Editing a nanobody against an HTH cro/C1-type domain-containing protein

The site on this HTH cro/C1-type domain-containing protein poses a problem of mixed chemistry. Leucines, whose greasy side chains favor burial, lie among acids and amides that need water or a polar partner. A binder has to cover the first kind without stranding the second.

Target sequence: MSRRKNNGSKIALARKELNLTQKQLAATTGINKSTLSQIENGKFSGSLDILERYLDALDLQLTVEPKKRQLPDWDELDTLFGDE

Starting nanobody: QVQLVETGGGLVQPGGSLRLSCTASGFTFSSSSMTWYRQAPGKQRELVAVILAGVGLPNYTDSVRGRFTISRDNTKNMVYLQMNSLKPEDTAVYYCNVLHSDSWGQGTQVTVSS

Here is the predicted structure of the unmutated complex.
């Protein structure tokens, strides 16, 4: 799942947990309902300003973090170094 | 540290009214959306109402729409839930919270019984 699709699903969940419709949030934010749908489906490629305004309406924000390194799982490490 | 103190619960007859209050501290209240949840015995905690930050758009779960009113006072860092036309099904512990927080207060018991 792409990061935009994953993030869009989290945004959709946050809206649905408040029993809010995209129409209600379009009215509150001034963002076109079709744009909100694109954001929630991971298909929005417009301005960061629009994305951030939608997130603000749901008390969400963007953060910047280092990429996580992939490590071998515990069973794989245990096999390499033997039984504990 | 987010702190939330709910008050105003009690015993009331069906058709009666109660007003719940929530005092909030430990965060920037005016820029935070606030919620009320409730939990009946043996059930999961469920959303009752939300009031968004900014313009203060309220929303409600369908079972309370038209009977309950959420409001906020940003000068006092307080959230209110006016509950009218109460039914036995509204019996629960009521909790306020800031949106997205998993830290819950003690709640306030509402009991609707004939």
């Amino acid at each position: 799942m792409s990061r935009r699709k994953n993030n869009g699903s989290k945004i959709a969940l946050a809206r649905k947990e408040l029993n809010l419709t995209q129409k209600q949030l379009a009215a509150t934010t001034g963002i076109n309902k079709s744009t909100l749908s694109q954001i929630e489906n991971g298909k929005f490629s417009g301005s960061l300003d629009i994305l951030e305004r939608y997130l603000d309406a749901l008390d969400l924000q963007l953060t910047v973090e280092p990429k996580k390194r992939q490590l071998p799982d515990w069973d794989e490490l245990d096999t390499l170094f033997g039984d504990e | 540290q987010v702190q939330l103190v709910e008050t105003g619960g009690g015993l009331v007859q069906p058709g009666g009214s109660l007003r719940l209050s929530c005092t909030a501290s430990g965060f920037t209240f005016s820029s935070s959306s606030m919620t009320w949840y409730r939990q009946a015995p043996g059930k999961q905690r469920e959303l009752v109402a939300v009031i968004l930050a900014g313009v203060g758009l309220p929303n409600y779960t369908d079972s309370v729409r038209g009977r309950f009113t959420i409001s906020r006072d940003n000068t006092k860092n307080m959230v209110y839930l006016q509950m009218n036309s109460l039914k036995p099904e509204d019996t629960a512990v009521y909790y306020c919270n800031v949106l997205h927080s998993d830290s819950w207060g003690q709640g306030t018991q509402v009991t609707v019984s004939s």

Every structure and outcome here comes from computer prediction, with nothing measured in an assay. Residues are numbered sequentially along each chain, with no antibody numbering scheme.

At the start, the nanobody's Leu47, Val50 and Leu99 rest against target Leu18, and its Leu52 against target Leu20. Its Asn59 and Tyr60 hydrogen-bond to the target loop around Asn19, while its Ser33 and His100 engage the region around target Asp59. Each round makes one edit to the running best.

Round 1. The takeaway for V55T is that predicted binding deteriorates. Val55, in the binder's CDR2 loop, only grazes target Thr28, and with threonine the complex has no reliable placement. The shapes are similar, so trading a methyl for a hydroxyl may be the cost.

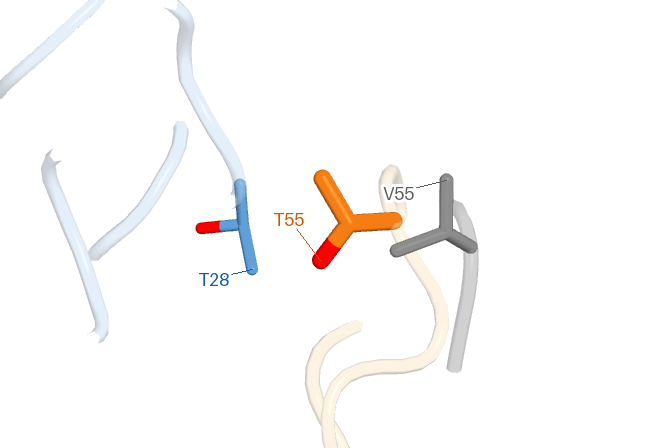
V55T beside target Thr28, with the old side chain gray, the new one orange and target residues blue. Here and below, any dashes link polar atoms that lie close in one sampled model; some don't hold up in repeat predictions, and the text doesn't count them.

Round 2. In this model, L52Y appears to leave the binder far worse at binding the target. The binder's Leu52, in CDR2, lies against target Leu20, while the tyrosine variant has no dependable docking arrangement. A rigid, hydroxyl-tipped ring may fit poorly among aliphatic side chains.

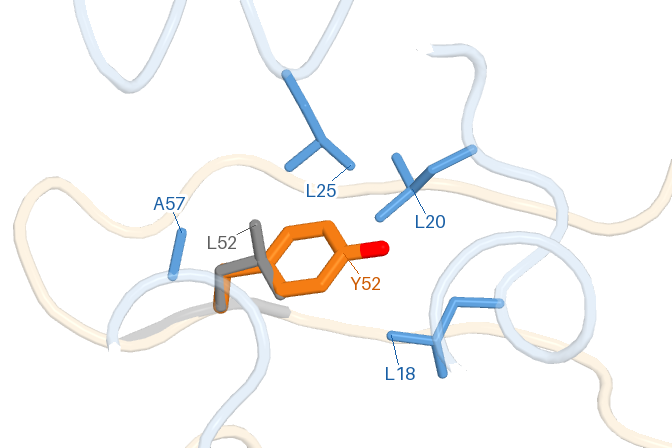
L52Y laid onto the earlier design's pose, with target Leu18, Leu20, Leu25 and Ala57.

Round 3. For the binder carrying S33H, predicted association is strongly disfavored relative to the running best. Ser33, in CDR1, hydrogen-bonds to target Asp59 through both backbone and side chain. Histidine leaves the binding mode uncertain, perhaps because its ring cannot reproduce a small hydroxyl's close approach.

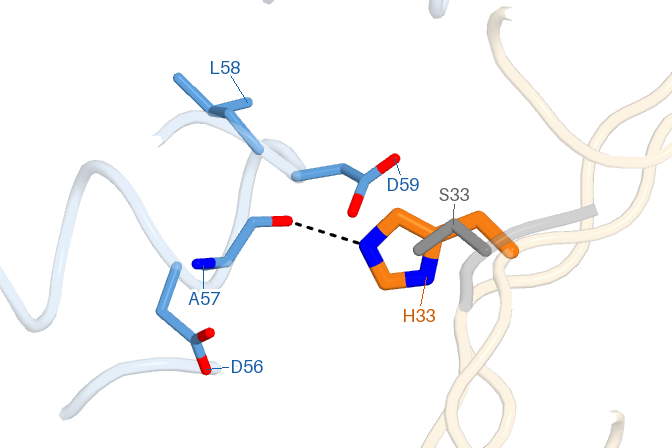
S33H with target Asp56, Ala57, Leu58 and Asp59.

Round 4. With D102G, predicted binding holds steady. Neither aspartate nor glycine at this CDR3 position keeps up contact with the target, which fits the indifferent result. The starting design remains the running best.

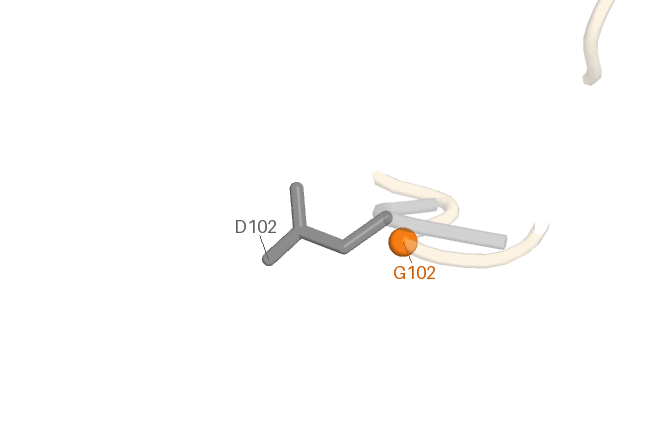
D102G, with no target residue near enough to draw.

Round 5. V50Y appears to make the modelled binder much worse at binding. Val50, in CDR2, helps cover target Leu18, and the tyrosine variant cannot be placed with confidence. A large ring probably crowds a spot that the binder's Leu47 and Leu99 also approach.

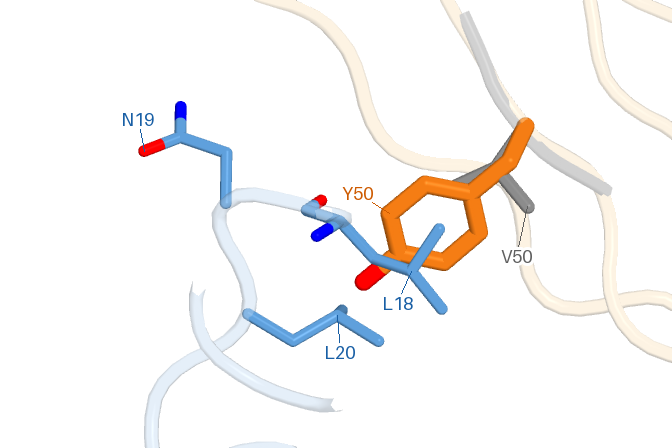
V50Y overlaid on the earlier design's pose, with target Leu18, Asn19 and Leu20.

Round 6. With L99S, computed association falls far below that of the running best. Leu99, in CDR3, spans target Leu18 and Asp59, whereas serine yields no trustworthy arrangement. A short, polar side chain presumably takes away much of the hydrophobic cover over that leucine.

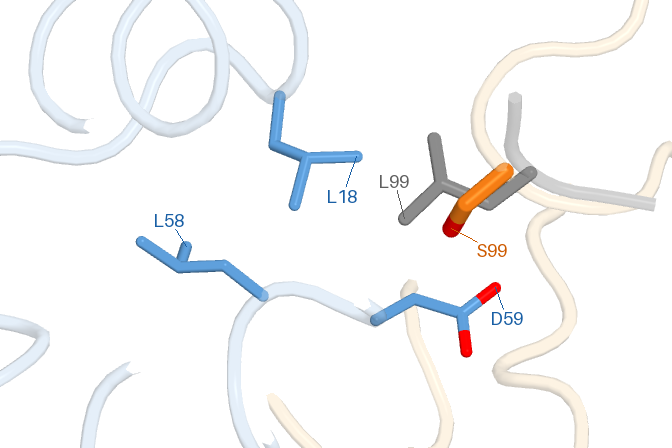
L99S with target Leu18, Leu58 and Asp59.

Round 7. For G56N, predicted binding improves, and the edit is carried forward. Neither residue at this CDR2 position makes lasting target contact. However, the binder's Val55 and Leu57 now settle against target Thr28, while its Leu52 eases off target Leu20. Replacing a flexible glycine may help indirectly by reshaping the loop.

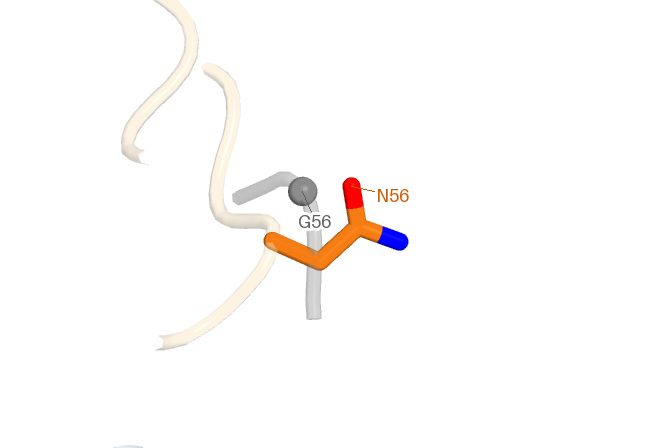
G56N, with no target residue close enough to be shown.

Round 8. On this new background, L52Y leaves the binder far worse at binding in the model. The binder's Leu52 now just brushes target Leu18, Leu20, Leu25 and Ala57, yet tyrosine again makes the docking unreliable. Light contact need not mean spare room.

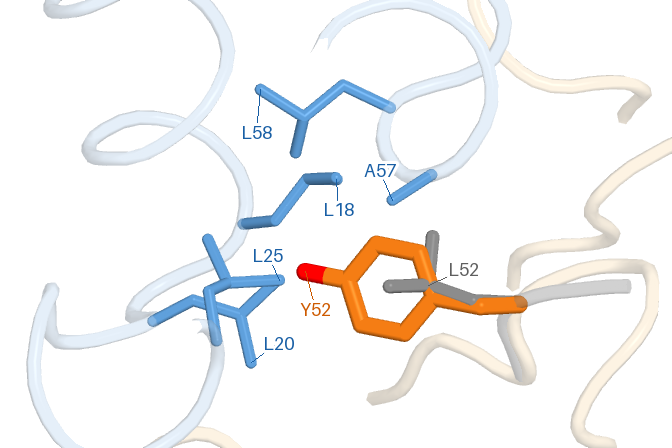
L52Y placed on the earlier design's pose, with target Leu18, Leu20, Leu25, Ala57 and Leu58.

Round 9. For the binder carrying L52M, predicted association is heavily disfavored. Methionine keeps the greasy character of the binder's Leu52, but those light contacts give way to an uncertain complex. Hydrophobicity alone seems insufficient, and leucine's compact, branched shape may matter.

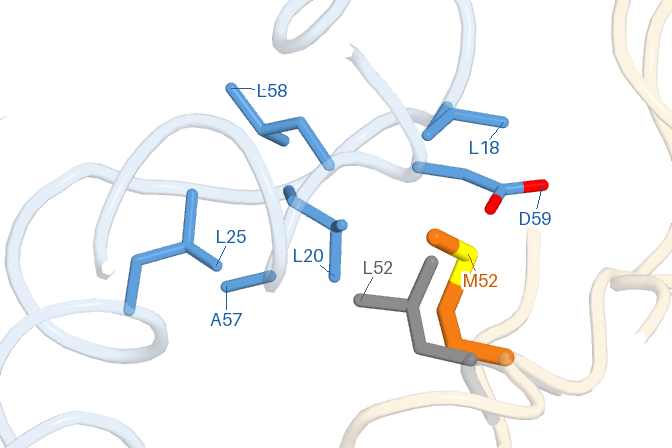
L52M with target Leu18, Leu20, Leu25, Ala57, Leu58 and Asp59.

Round 10. The takeaway for H100Y is better predicted binding, so it joins G56N in the running best. His100, in CDR3, hydrogen-bonds to the backbone of target Leu58 and Asp59 and leans on target Asp59 and Leu60. Tyrosine keeps all this except the Asp59 hydrogen bond, and the binder's Val55 gains contact with target Ala57. The larger ring may cover this surface well enough to outweigh the lost bond.

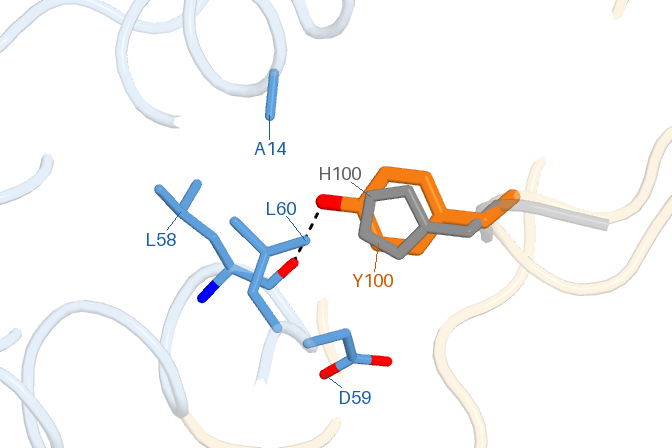
H100Y with target Ala14, Leu58, Asp59 and Leu60.

Round 11. Tried with Tyr100 in place, L52Y appears to leave the modelled binder much worse at binding. The binder's Leu52 skims target Leu18, Leu20 and Ala57, and tyrosine once more gives no dependable placement. The same result on different backgrounds suggests a local mismatch.

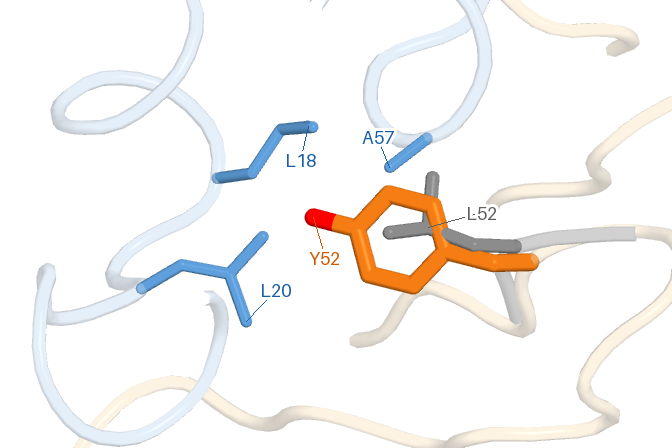
L52Y superimposed on the earlier design's pose, with target Leu18, Leu20 and Ala57.

Round 12. With V55S, predicted association is disfavored relative to the running best. The binder's Val55 sits against target Thr28 and Ala57, while serine retains only Thr28. As with threonine, a polar group seems a poor substitute for valine's hydrocarbon surface.

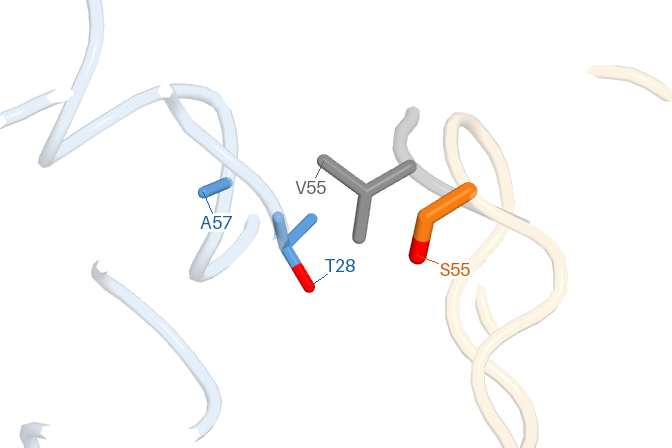
V55S with target Thr28 and Ala57.

Round 13. For L57P, predicted binding weakens. Leu57, in CDR2, rests on target Thr28, which proline hardly reaches. The binder also loses a hydrogen bond from its Asn59 to target Gln24 and contact between its Leu99 and target Asp59. Its Tyr37 gains a hydrogen bond to target Glu17 and its Tyr100 meets target Ala14, but these evidently do not compensate. Proline's short, constrained ring may shift how the binder sits.

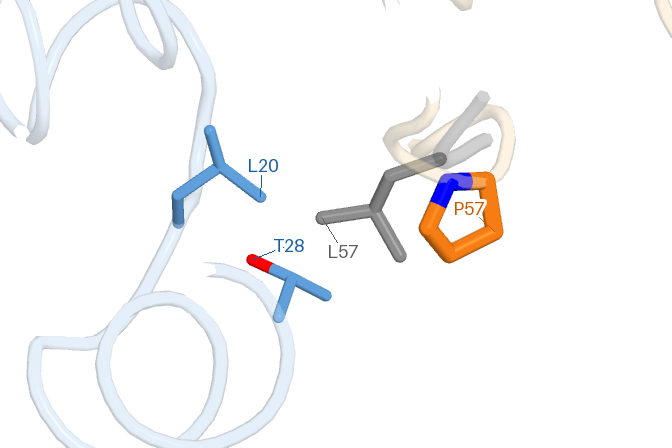
L57P with target Leu20 and Thr28.

Round 14. In this model, L52E makes the binder far worse at binding. The light contacts of the binder's Leu52 with target Leu18, Leu20 and Ala57 give way to an unreliable complex. Charge is probably costly in this greasy setting, though the uncharged replacements suggest shape matters too.

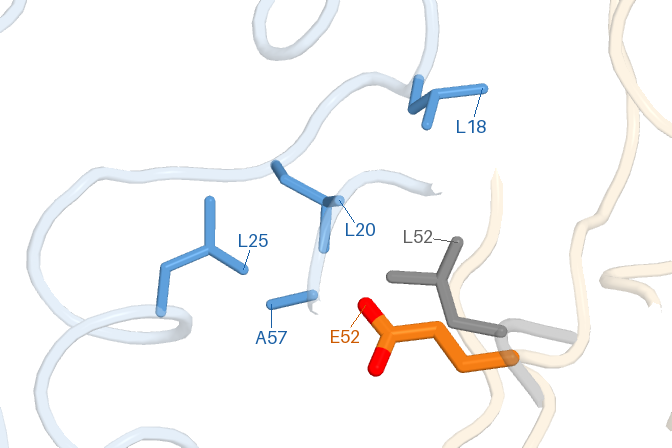
L52E laid over the earlier design's pose, with target Leu18, Leu20, Leu25 and Ala57.

Round 15. For the binder carrying Y100N, computed association is sharply disfavored. Asparagine loses Tyr100's hydrogen bond to the target Leu58 backbone and its contact with target Leu60, and merely grazes target Asp59. Since histidine and tyrosine both span this patch, a ring's reach and breadth seem important.

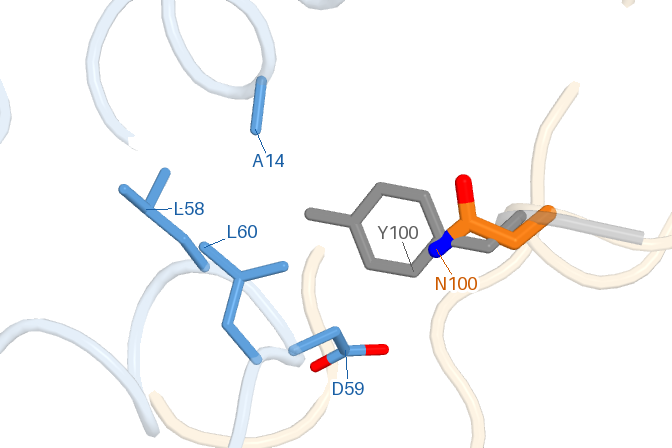
Y100N with target Ala14, Leu58, Asp59 and Leu60.

Round 16. The takeaway for V55N is poorer predicted binding. Unlike the binder's Val55, asparagine misses target Ala57 and scarcely meets target Thr28, and the binder's Leu99 also slips off target Asp59. Every polar replacement here points toward a preference for nonpolar surface.

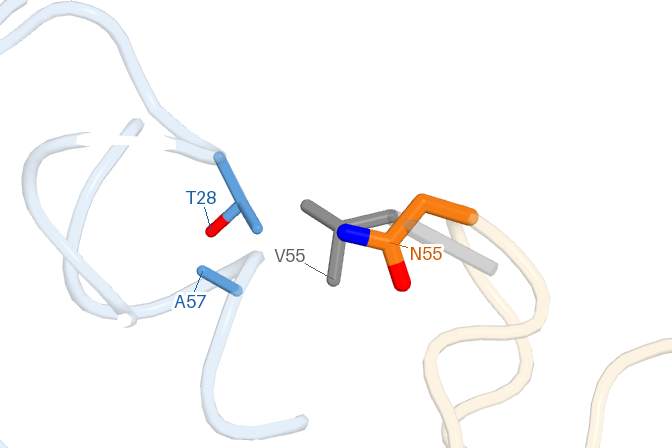
V55N with target Thr28 and Ala57.

Round 17. G54K appears to leave the binder far better at binding in the model, and it is carried forward. Gly54, in CDR2, has no steady target contact, whereas lysine lies along target Asp56 and Ala57 and forms a salt bridge with that aspartate. The binder's Leu52 returns to target Leu20, although its Val55 gives up target Ala57. Lysine probably suits the spot by combining a hydrocarbon stem with a positive tip.

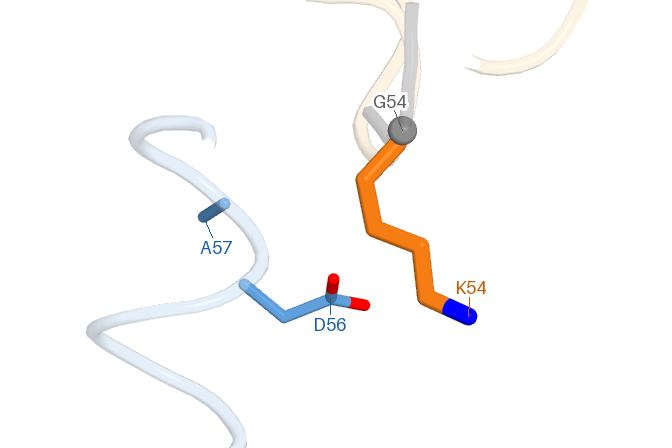
G54K with target Asp56 and Ala57.

Round 18. With S32T, predicted association is on par with the running best, so the edit is not kept. Serine and threonine at this CDR1 position both only brush target Asp59. The binder's Leu57 picks up contact with target Leu20, without apparent benefit.

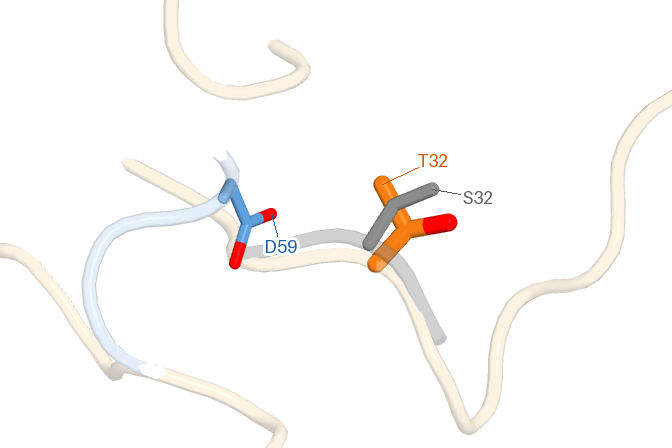
S32T with target Asp59.

The best design overall comes from round 17 and carries G54K, G56N and H100Y. It is predicted to bind far better than the start, with a confidently modelled interface.

Final nanobody: QVQLVETGGGLVQPGGSLRLSCTASGFTFSSSSMTWYRQAPGKQRELVAVILAKVNLPNYTDSVRGRFTISRDNTKNMVYLQMNSLKPEDTAVYYCNVLYSDSWGQGTQVTVSS

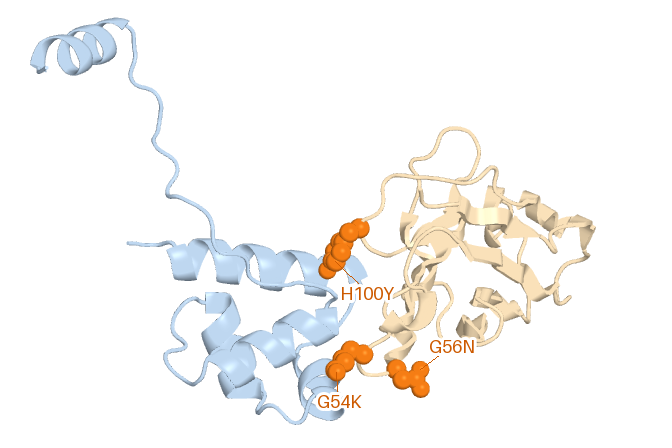
The whole final complex, with the target pale blue, the binder pale orange and side chains that differ from the start as orange spheres.

So what does this target want? The predictions favor aliphatic cover over target Leu18 and Leu20, supplied by the binder's Leu47, Val50, Leu52 and Leu99, with leucine preferred to everything else tried at position 52. They also favor nonpolar Val55 and Leu57 against target Thr28, apparently helped by Asn56 in the same binder loop.

Around that cover, the predictions favor a positive, long-reaching binder Lys54 for target Asp56, a small Ser33 to hydrogen-bond with target Asp59, and an aromatic Tyr100 along target Leu58 to Leu60. The binder's Asn59, Tyr60 and Asp62 add hydrogen bonds around target Asn19, though they, like its Leu47, are never edited here.

On the binder, the predictions argue against bulky rings at 33, 50 and 52, methionine or glutamate at 52, polar replacements at 55 and 99, proline at 57, and a short amide at 100. Positions 32 and 102 appear indifferent to the edits tried.